Scientist: The target is a glutaredoxin domain-containing protein from Treponema, and the binder is an antibody Fv.

The target sequence is: MEKTLTLFGSNHCGQCATALEYLRSNHINFEYVDITGSGKNLKRFLKMRDSMPLFDDVKKEGRIGIPCLSVNDGEQVFLGVEGLDLSAFR

The starting binder is: VH: QVQLVQSGAEVKKPGASVKVSCKASGYTFTDDFINWMRQAPGQGLEWMGWIYPKYAYSTYADKFQGRVTFTLDTSISTAYMELSRLRSDDTAVYYCAREGSEDEQTYIDKWGQGTLVTVSS VL: DVVMTQSPLSLPVTLGQPASISCRSSQSLVPSYGVNSLHWYLQKPGQSPQLLIYLGSNRFWGVPDRFSGSGSGTDFTLKISRVEAEDVGVYYCMQNIGSPFTFGQGTKLEIK

Structure prediction before any mutation:
């Protein structure tokens, strides 16, 4: 079954640029959502983030929580893409 | 009823900074984005960026990055825009505006009255 | 940046006659999840802009039903079925699908 991947990031975020490069260079199909691109995009990300304990420490530290990779609309969520086994997503 | 009341007109010299206030009423201040726009005399509208008051997240149009800062005082439901290193072509009416939401969609629905900032030597 | 192009830029109209304003975007304004991120504003002389139509076709509260919006994707139209004197001003289309948010150049509606 093919998985749907969404990378939440920002066009003004260096770590997000690195994550984009990593996924694209490995030929991964994904949707990119720039959370600073619109209020709709930010609210979409925050609805997911604020429902998940994964982000509790991020929020306490005053960080946004990007880059963030979502699988199948939030069934699995990763804080970043480094070290992930991308073969499962090809 | 939703209102955005801005601070009064300002006259500045090149190189100075200006800080425009935008006091909101009639809704929950932290629920909706505040956008900032400007309009030079006789010209169209130009978007400067937005701030989301709930978390103080902001984004700036690239043209203004490094010169503009959005801040808040949530205790008085007020947003601020500060523009530094002013130039004569920064002469404009500056607007704050609420970007509300409906069914996960957003749109700007209420504007402040505008604040004329004149930059002249 | 998404470029918003309005036509015409100047629109003289006889009272009681219809008016139509076109807005074309350089990119689709339909996001992955939802509806057109295209909105119409009127700036009356000496006033701040006011919302007329949001999300392509929805009339904002208090806007007379002689105003209507239509279109999708990249081509949008604002129509006024019968122009009244209070409709004088500059009309702007605006997109908020992506940063930076951009406006059309404006269409100045005047009574001839």

Where does the antibody sit?

Colleague: On a target helix bearing Lys40, Leu42, Lys43, Leu46, Lys47 and Arg49, and on the loop from Thr36 to Ser38 that precedes it. All structures and outcomes here are computed, with no experimental confirmation. Numbering is sequential along each chain, without an antibody scheme. Binder residues are marked VH or VL, and unmarked residues belong to the target.

Scientist: What's the likely effect of VH Thr106Tyr with VL Gly98Gln?

Colleague: Likely a gain in predicted binding, so this mutant becomes the incumbent, the design that further substitutions build on. In CDR-H3, threonine touches only Lys40, whereas the larger tyrosine lies against Gly39, Lys40 and Lys43. VH Ser101 also settles against Lys43. VL position 98 only grazes Gly37 either way, which points toward the tyrosine, though the pairing leaves the credit uncertain.

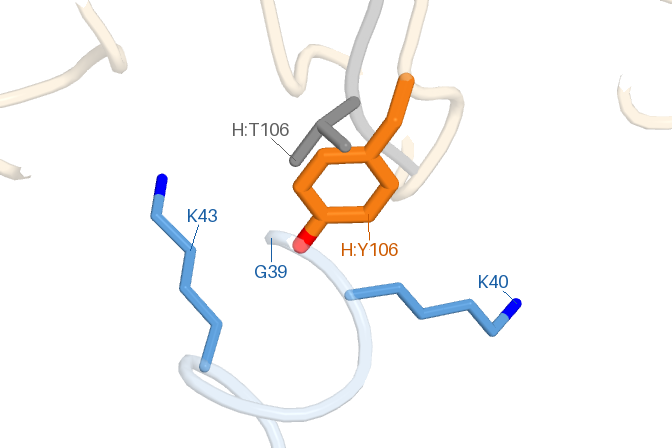
VH Thr106Tyr is shown with the old side chain gray, the new one orange, and target Gly39, Lys40 and Lys43 blue. Throughout, dashed lines are the polar contacts of just the one model drawn; the text follows the consensus of the predictions, so the two can differ.

Scientist: Is VH Glu104Arg with VH Tyr106Arg likely to strengthen binding?

Colleague: No, it is predicted to weaken it greatly. The glutamate has no stable contact in the incumbent, but the tyrosine covers Gly39 and two lysines. The mutant cannot be placed reliably, so repulsion between the arginines and this basic helix is only an inference.

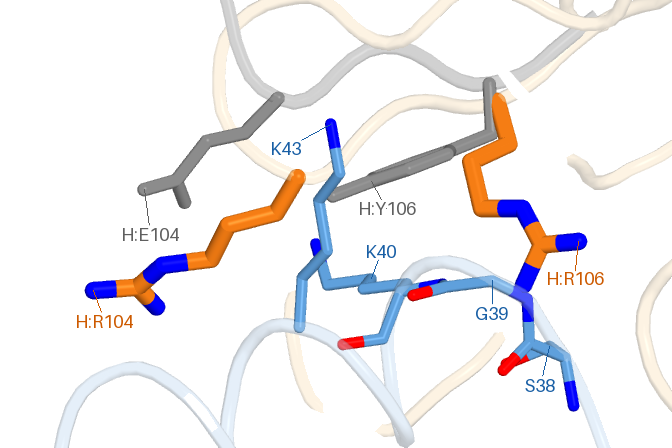
VH Tyr106Arg and Glu104Arg are overlaid on the incumbent's pose near target Ser38, Gly39, Lys40 and Lys43.

Scientist: How would VH Tyr57Phe with VH Ser101Phe change engagement with the target?

Colleague: It sharply weakens modelled engagement. The substitutions remove two hydroxyls, from a tyrosine that hydrogen-bonds to Arg49 and a serine that bonds to Lys43. A bulky ring might also crowd Lys43, but there is no dependable pose to check.

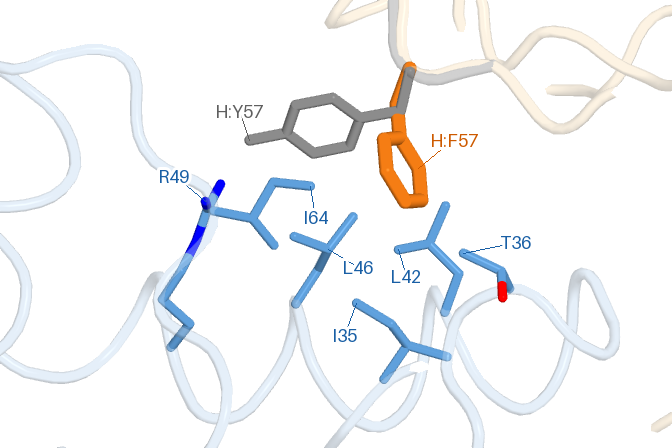
VH Tyr57Phe is overlaid on the incumbent's pose near target Leu42, Leu46, Arg49 and Ile64.

Scientist: With VH Glu104Gln and VL Ser99Lys, is binding tightened or loosened?

Colleague: Much loosened, by the look of the prediction. The CDR-L3 serine nestles against Gly37 with a hydrogen bond between backbones. Lysine may fit poorly there, and both substitutions make the binder more positive opposite a basic site. The mutant's placement is too uncertain to settle the cause.

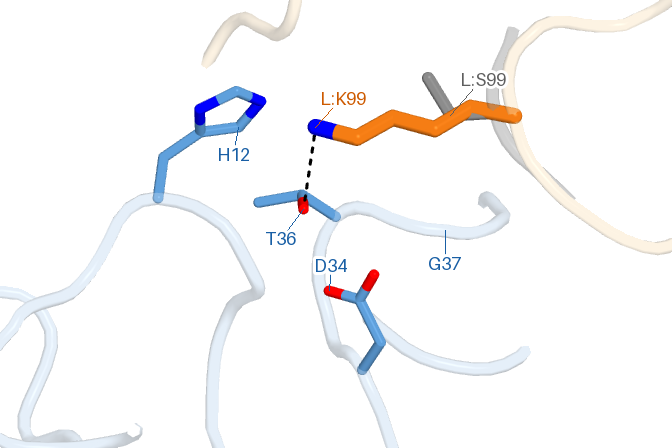
VL Ser99Lys is shown near target His12, Asp34, Thr36 and Gly37.

Scientist: What's the likely effect of VL Tyr33Asp?

Colleague: A predicted gain, and it joins the incumbent. This CDR-L1 tyrosine only brushes Lys40, while aspartate forms a salt bridge with it. A complementary charge seems more useful here than a scarcely engaged ring.

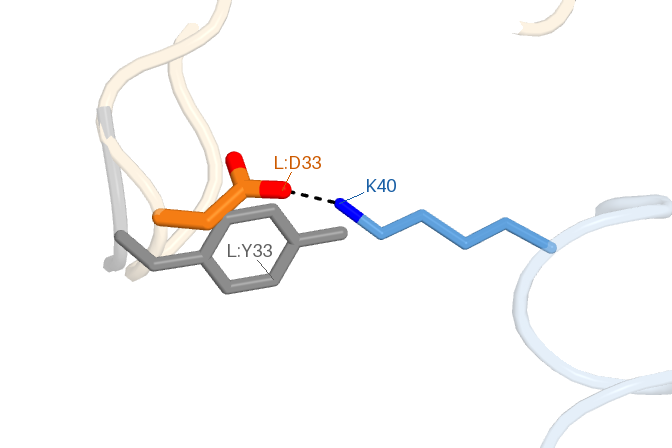
VL Tyr33Asp is shown beside target Lys40.

Scientist: Is VH Tyr55Arg with VH Ser101Asn likely to strengthen binding?

Colleague: No, computed binding is far weaker. The CDR-H2 tyrosine rests on Leu46 and hydrogen-bonds to Asp50. Arginine makes a salt bridge with Asp50, but leaves Leu46 and brings its positive charge close to Arg49. Meanwhile, asparagine loses the serine's hydrogen bond and snug fit with Lys43. Either substitution could be responsible.

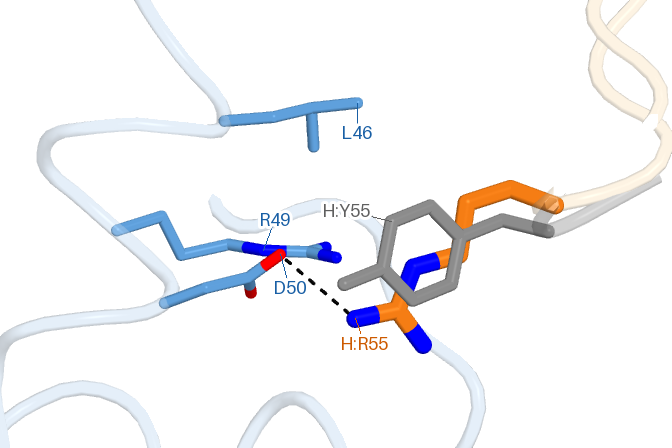
VH Tyr55Arg is shown with target Leu46, Arg49 and Asp50.

Scientist: How would VH Tyr106Asp change engagement?

Colleague: It weakens predicted engagement. Aspartate gains a salt bridge with Lys43 but gives up the ring's packing across Gly39, Lys40 and Lys43. Lys43 also loses its hydrogen bonds with VH Asp31 and VH Ser101, along with its packing against that serine. The charge pair apparently cannot repay the disruption.

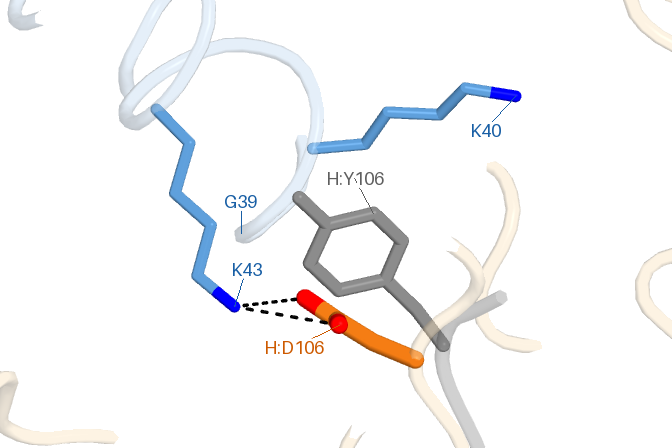
VH Tyr106Asp is shown with target Gly39, Lys40 and Lys43.

Scientist: With VL Pro31Asp, is binding tightened or loosened?

Colleague: Tightened, according to the prediction, and the substitution is carried forward. Proline hardly reaches Lys40, whereas aspartate forms a salt bridge to it. With VL Asp33 already nearby, CDR-L1 now offers that lysine an acidic patch.

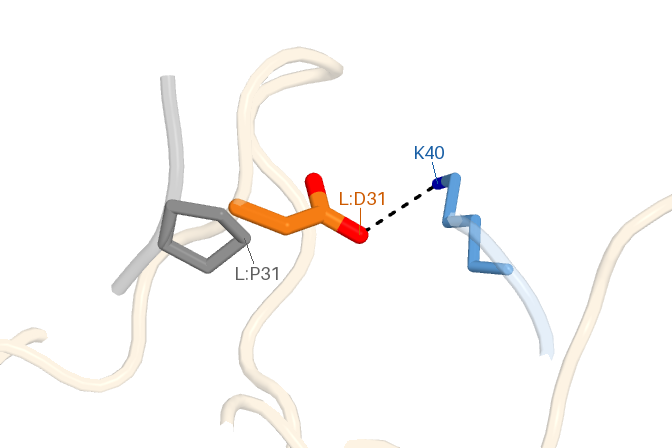
VL Pro31Asp is shown beside target Lys40.

Scientist: What's the likely effect of VH Tyr57Phe with VH Tyr106Asp?

Colleague: A large loss in expected binding. Phenylalanine keeps Leu42 and Ile64 and adds Thr36, but cannot hydrogen-bond to Arg49. The aspartate again trades ring packing for a salt bridge, with VH Asp31 and VH Ser101 letting go of Lys43. The costs may add up.

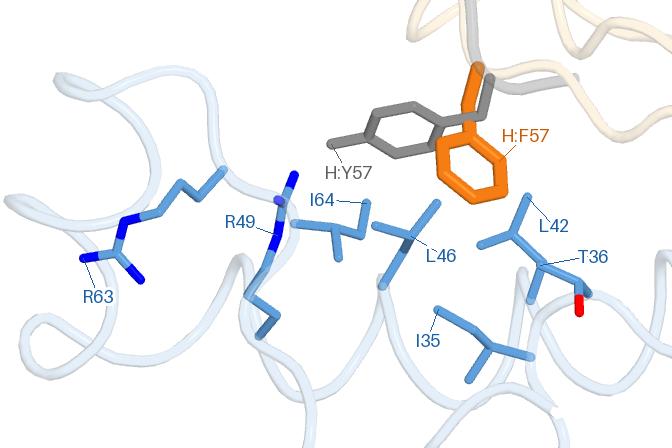
VH Tyr57Phe is shown among target Thr36, Leu42, Arg49 and Ile64.

Scientist: Is VH Tyr57Phe alone likely to strengthen binding?

Colleague: No, predicted binding weakens. The ring still lies against Leu42 and Ile64 and picks up Thr36, while VH Trp50 gains contact with Ser38. That leaves the missing hydroxyl and its bond to Arg49 as the probable explanation in this incumbent.

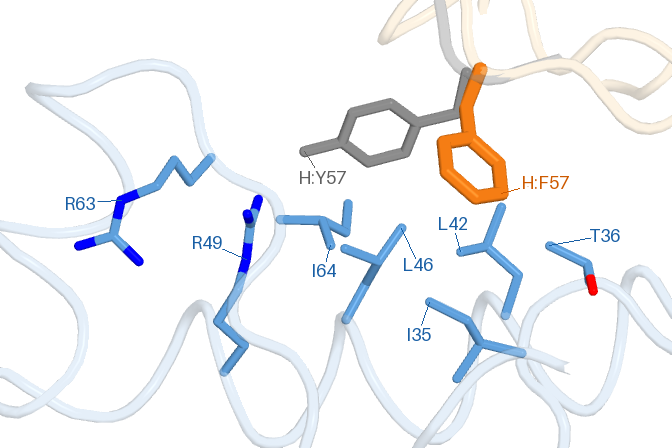
VH Tyr57Phe is shown with target Thr36, Leu42, Arg49 and Ile64.

Scientist: How would VH Trp50Tyr with VH Tyr106Asn change engagement?

Colleague: It weakens modelled engagement. The tryptophan covers Thr36 and Leu42, whereas its replacement lies against Ser38 and Gly39 and hydrogen-bonds to their backbone. Asparagine retains only Lys40 from the CDR-H3 tyrosine's footprint, and VH Ser101 stops packing against Lys43. New contacts elsewhere, including a hydrogen bond from VH Gln105 to Lys40, seem not to compensate for the lost aromatic surface.

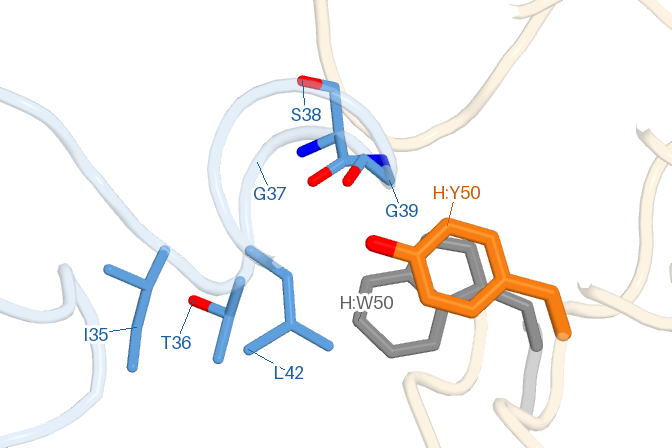
VH Trp50Tyr is shown near target Thr36, Ser38, Gly39 and Leu42.

Scientist: With VH Tyr55His, is binding tightened or loosened?

Colleague: Loosened, as computed. Histidine preserves both the contact with Leu46 and the hydrogen bond to Asp50, and VH Tyr57 even adds packing against Leu46 and Arg49. The contacts don't explain this loss.

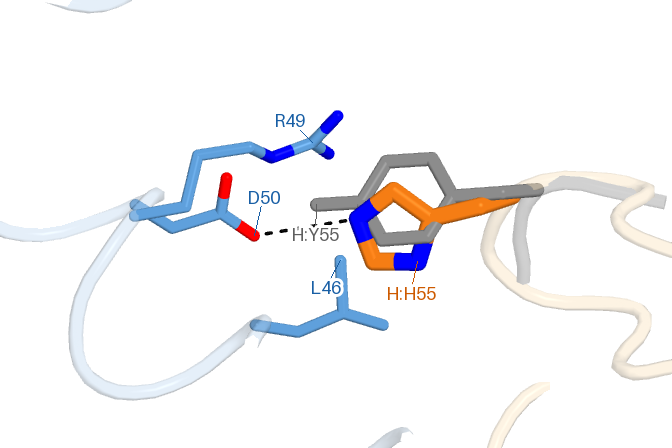
VH Tyr55His is shown with target Leu46, Arg49 and Asp50.

Scientist: What's the likely effect of VH Tyr55Asp with VL Phe101Tyr?

Colleague: A gain in predicted binding, and both enter the incumbent. Aspartate gives up the bond to Asp50 but keeps Leu46, reaches Ile64 and forms a salt bridge with Arg49. VH Tyr57 releases Arg49 and gains Ile35 and Thr36, while VH Ser101 loses its packing against Lys43. In CDR-L3, the new tyrosine stays against Ser38 and adds a hydrogen bond to the Gly39 backbone. Both substitutions make chemical sense, but their contributions cannot be separated.

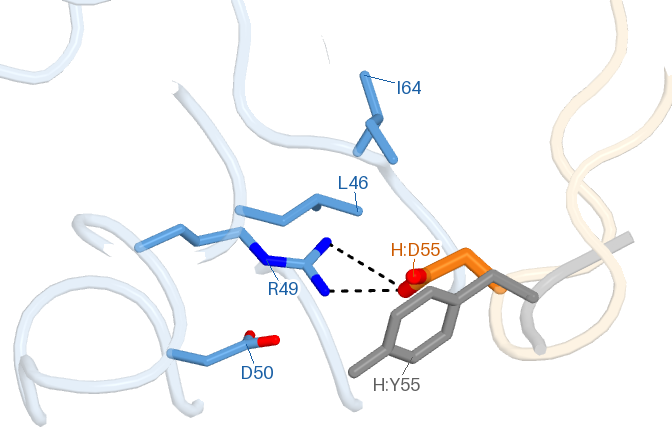
VH Tyr55Asp is shown with target Leu46, Arg49, Asp50 and Ile64.

Scientist: Is VH Thr59His with VH Glu104Tyr likely to strengthen binding?

Colleague: No, it is expected to weaken it. Histidine keeps the threonine's contact with Thr36 and adds a hydrogen bond to that residue's backbone. However, the glutamate forms a salt bridge with Lys47 in this incumbent, and tyrosine offers only a hydrogen bond. Losing the charge pair is a plausible cause, though it isn't isolated.

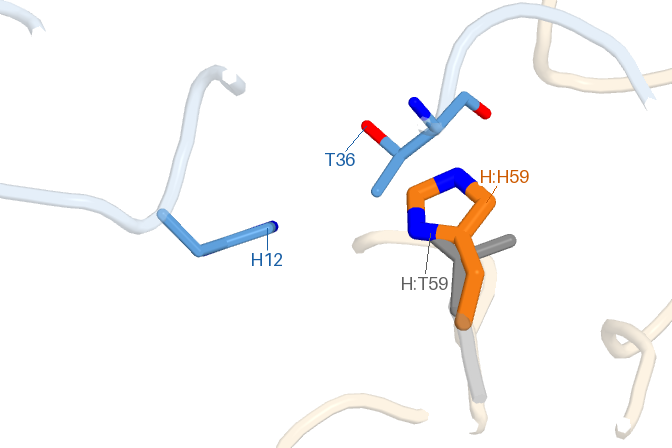
VH Thr59His is shown near target His12 and Thr36.

Scientist: How would VH Glu104Tyr with VH Tyr106Ala change engagement?

Colleague: It greatly weakens predicted engagement. Neither new residue holds a lasting contact, so the glutamate's bridge to Lys47 and the ring's packing on the helix both disappear. VH Asp103 takes over Lys47, and VH Tyr52 replaces VH Ser101 in hydrogen-bonding to Lys43, but that rearrangement appears insufficient.

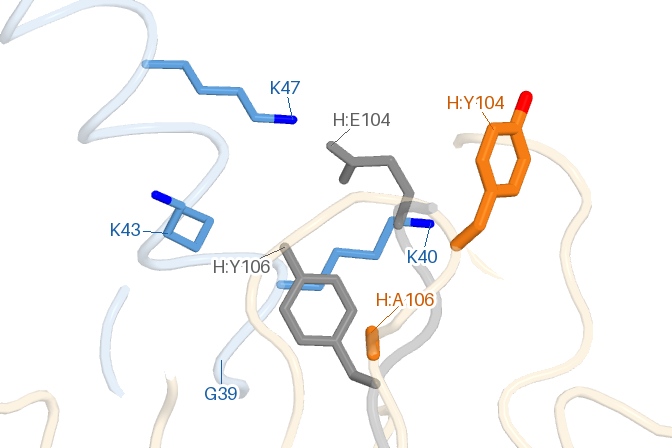
VH Tyr106Ala and Glu104Tyr are shown with target Gly39, Lys40, Lys43 and Lys47.

Scientist: With VH Phe33Leu and VH Tyr57Phe, is binding tightened or loosened?

Colleague: Seemingly neither in the prediction, so the incumbent stays. The CDR-H1 phenylalanine sits against Gly39, Leu42 and Lys43, while leucine merely skims Gly39 and Leu42. VH Asp55 also loses Leu46, and it is unclear why these losses cost so little. VH Phe57 keeps all the tyrosine's packing. Its hydroxyl may be dispensable now that Arg49 pairs with VH Asp55.

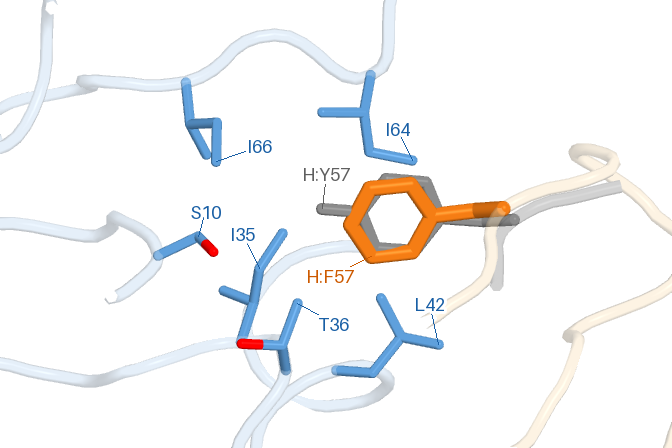
VH Tyr57Phe is shown among target Ile35, Thr36, Leu42 and Ile64.

Scientist: What's the likely effect of VL Ser99Asn?

Colleague: Likely no real change in computed binding, so serine stays. Asparagine preserves the packing and backbone hydrogen bond with Gly37, and its extra bond to the Thr36 backbone brings no evident benefit.

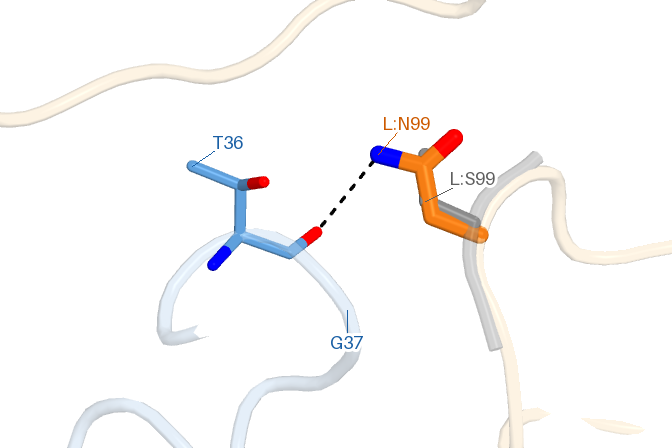
VL Ser99Asn is shown beside target Thr36 and Gly37.

Scientist: Which design comes out best overall?

Colleague: The one carrying VH Tyr55Asp and Thr106Tyr with VL Pro31Asp, Tyr33Asp, Gly98Gln and Phe101Tyr. Its predicted binding is far better than the starting design's, and its interface is modelled with confidence.

Its sequence is: VH: QVQLVQSGAEVKKPGASVKVSCKASGYTFTDDFINWMRQAPGQGLEWMGWIYPKDAYSTYADKFQGRVTFTLDTSISTAYMELSRLRSDDTAVYYCAREGSEDEQYYIDKWGQGTLVTVSS VL: DVVMTQSPLSLPVTLGQPASISCRSSQSLVDSDGVNSLHWYLQKPGQSPQLLIYLGSNRFWGVPDRFSGSGSGTDFTLKISRVEAEDVGVYYCMQNIQSPYTFGQGTKLEIK

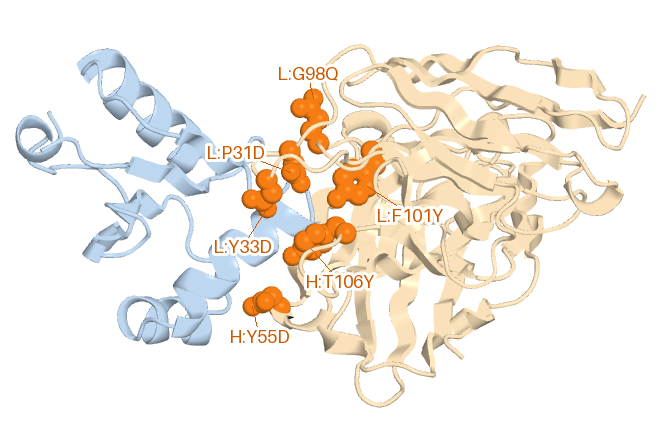
The whole final complex is shown with the target pale blue, the binder pale orange, and side chains that differ from the start as orange spheres.

Scientist: So what does this target want from a binder?

Colleague: The predictions favor acidic side chains around its basic helix. The clearest cases are VL Asp31 and VL Asp33 at Lys40, each of which helps as a single substitution. VH Asp55 at Arg49 and VH Glu104 at Lys47 fit the pattern, though their support comes from paired substitutions. Lys43 is different, being better served by the ring of VH Tyr106, alongside hydrogen bonds from VH Ser101 and VH Asp31, than by an aspartate in the ring's place.

The favored design also covers the patch around Leu42, Leu46 and Ile64 with VH Phe33, Trp50, Tyr52 and Tyr57, although leucine at VH 33 with phenylalanine at VH 57 is tolerated. VL Ser99 and VL Tyr101 hydrogen-bond to the backbone at Gly37 and Gly39.

The predictions argue against adding arginine or lysine opposite this site, shrinking VH Tyr106, or removing the VH Tyr57 hydroxyl while it holds Arg49. Enlarging VH Ser101 also looks risky. A new salt bridge or hydrogen bond has to be weighed against the packing and bonds it displaces.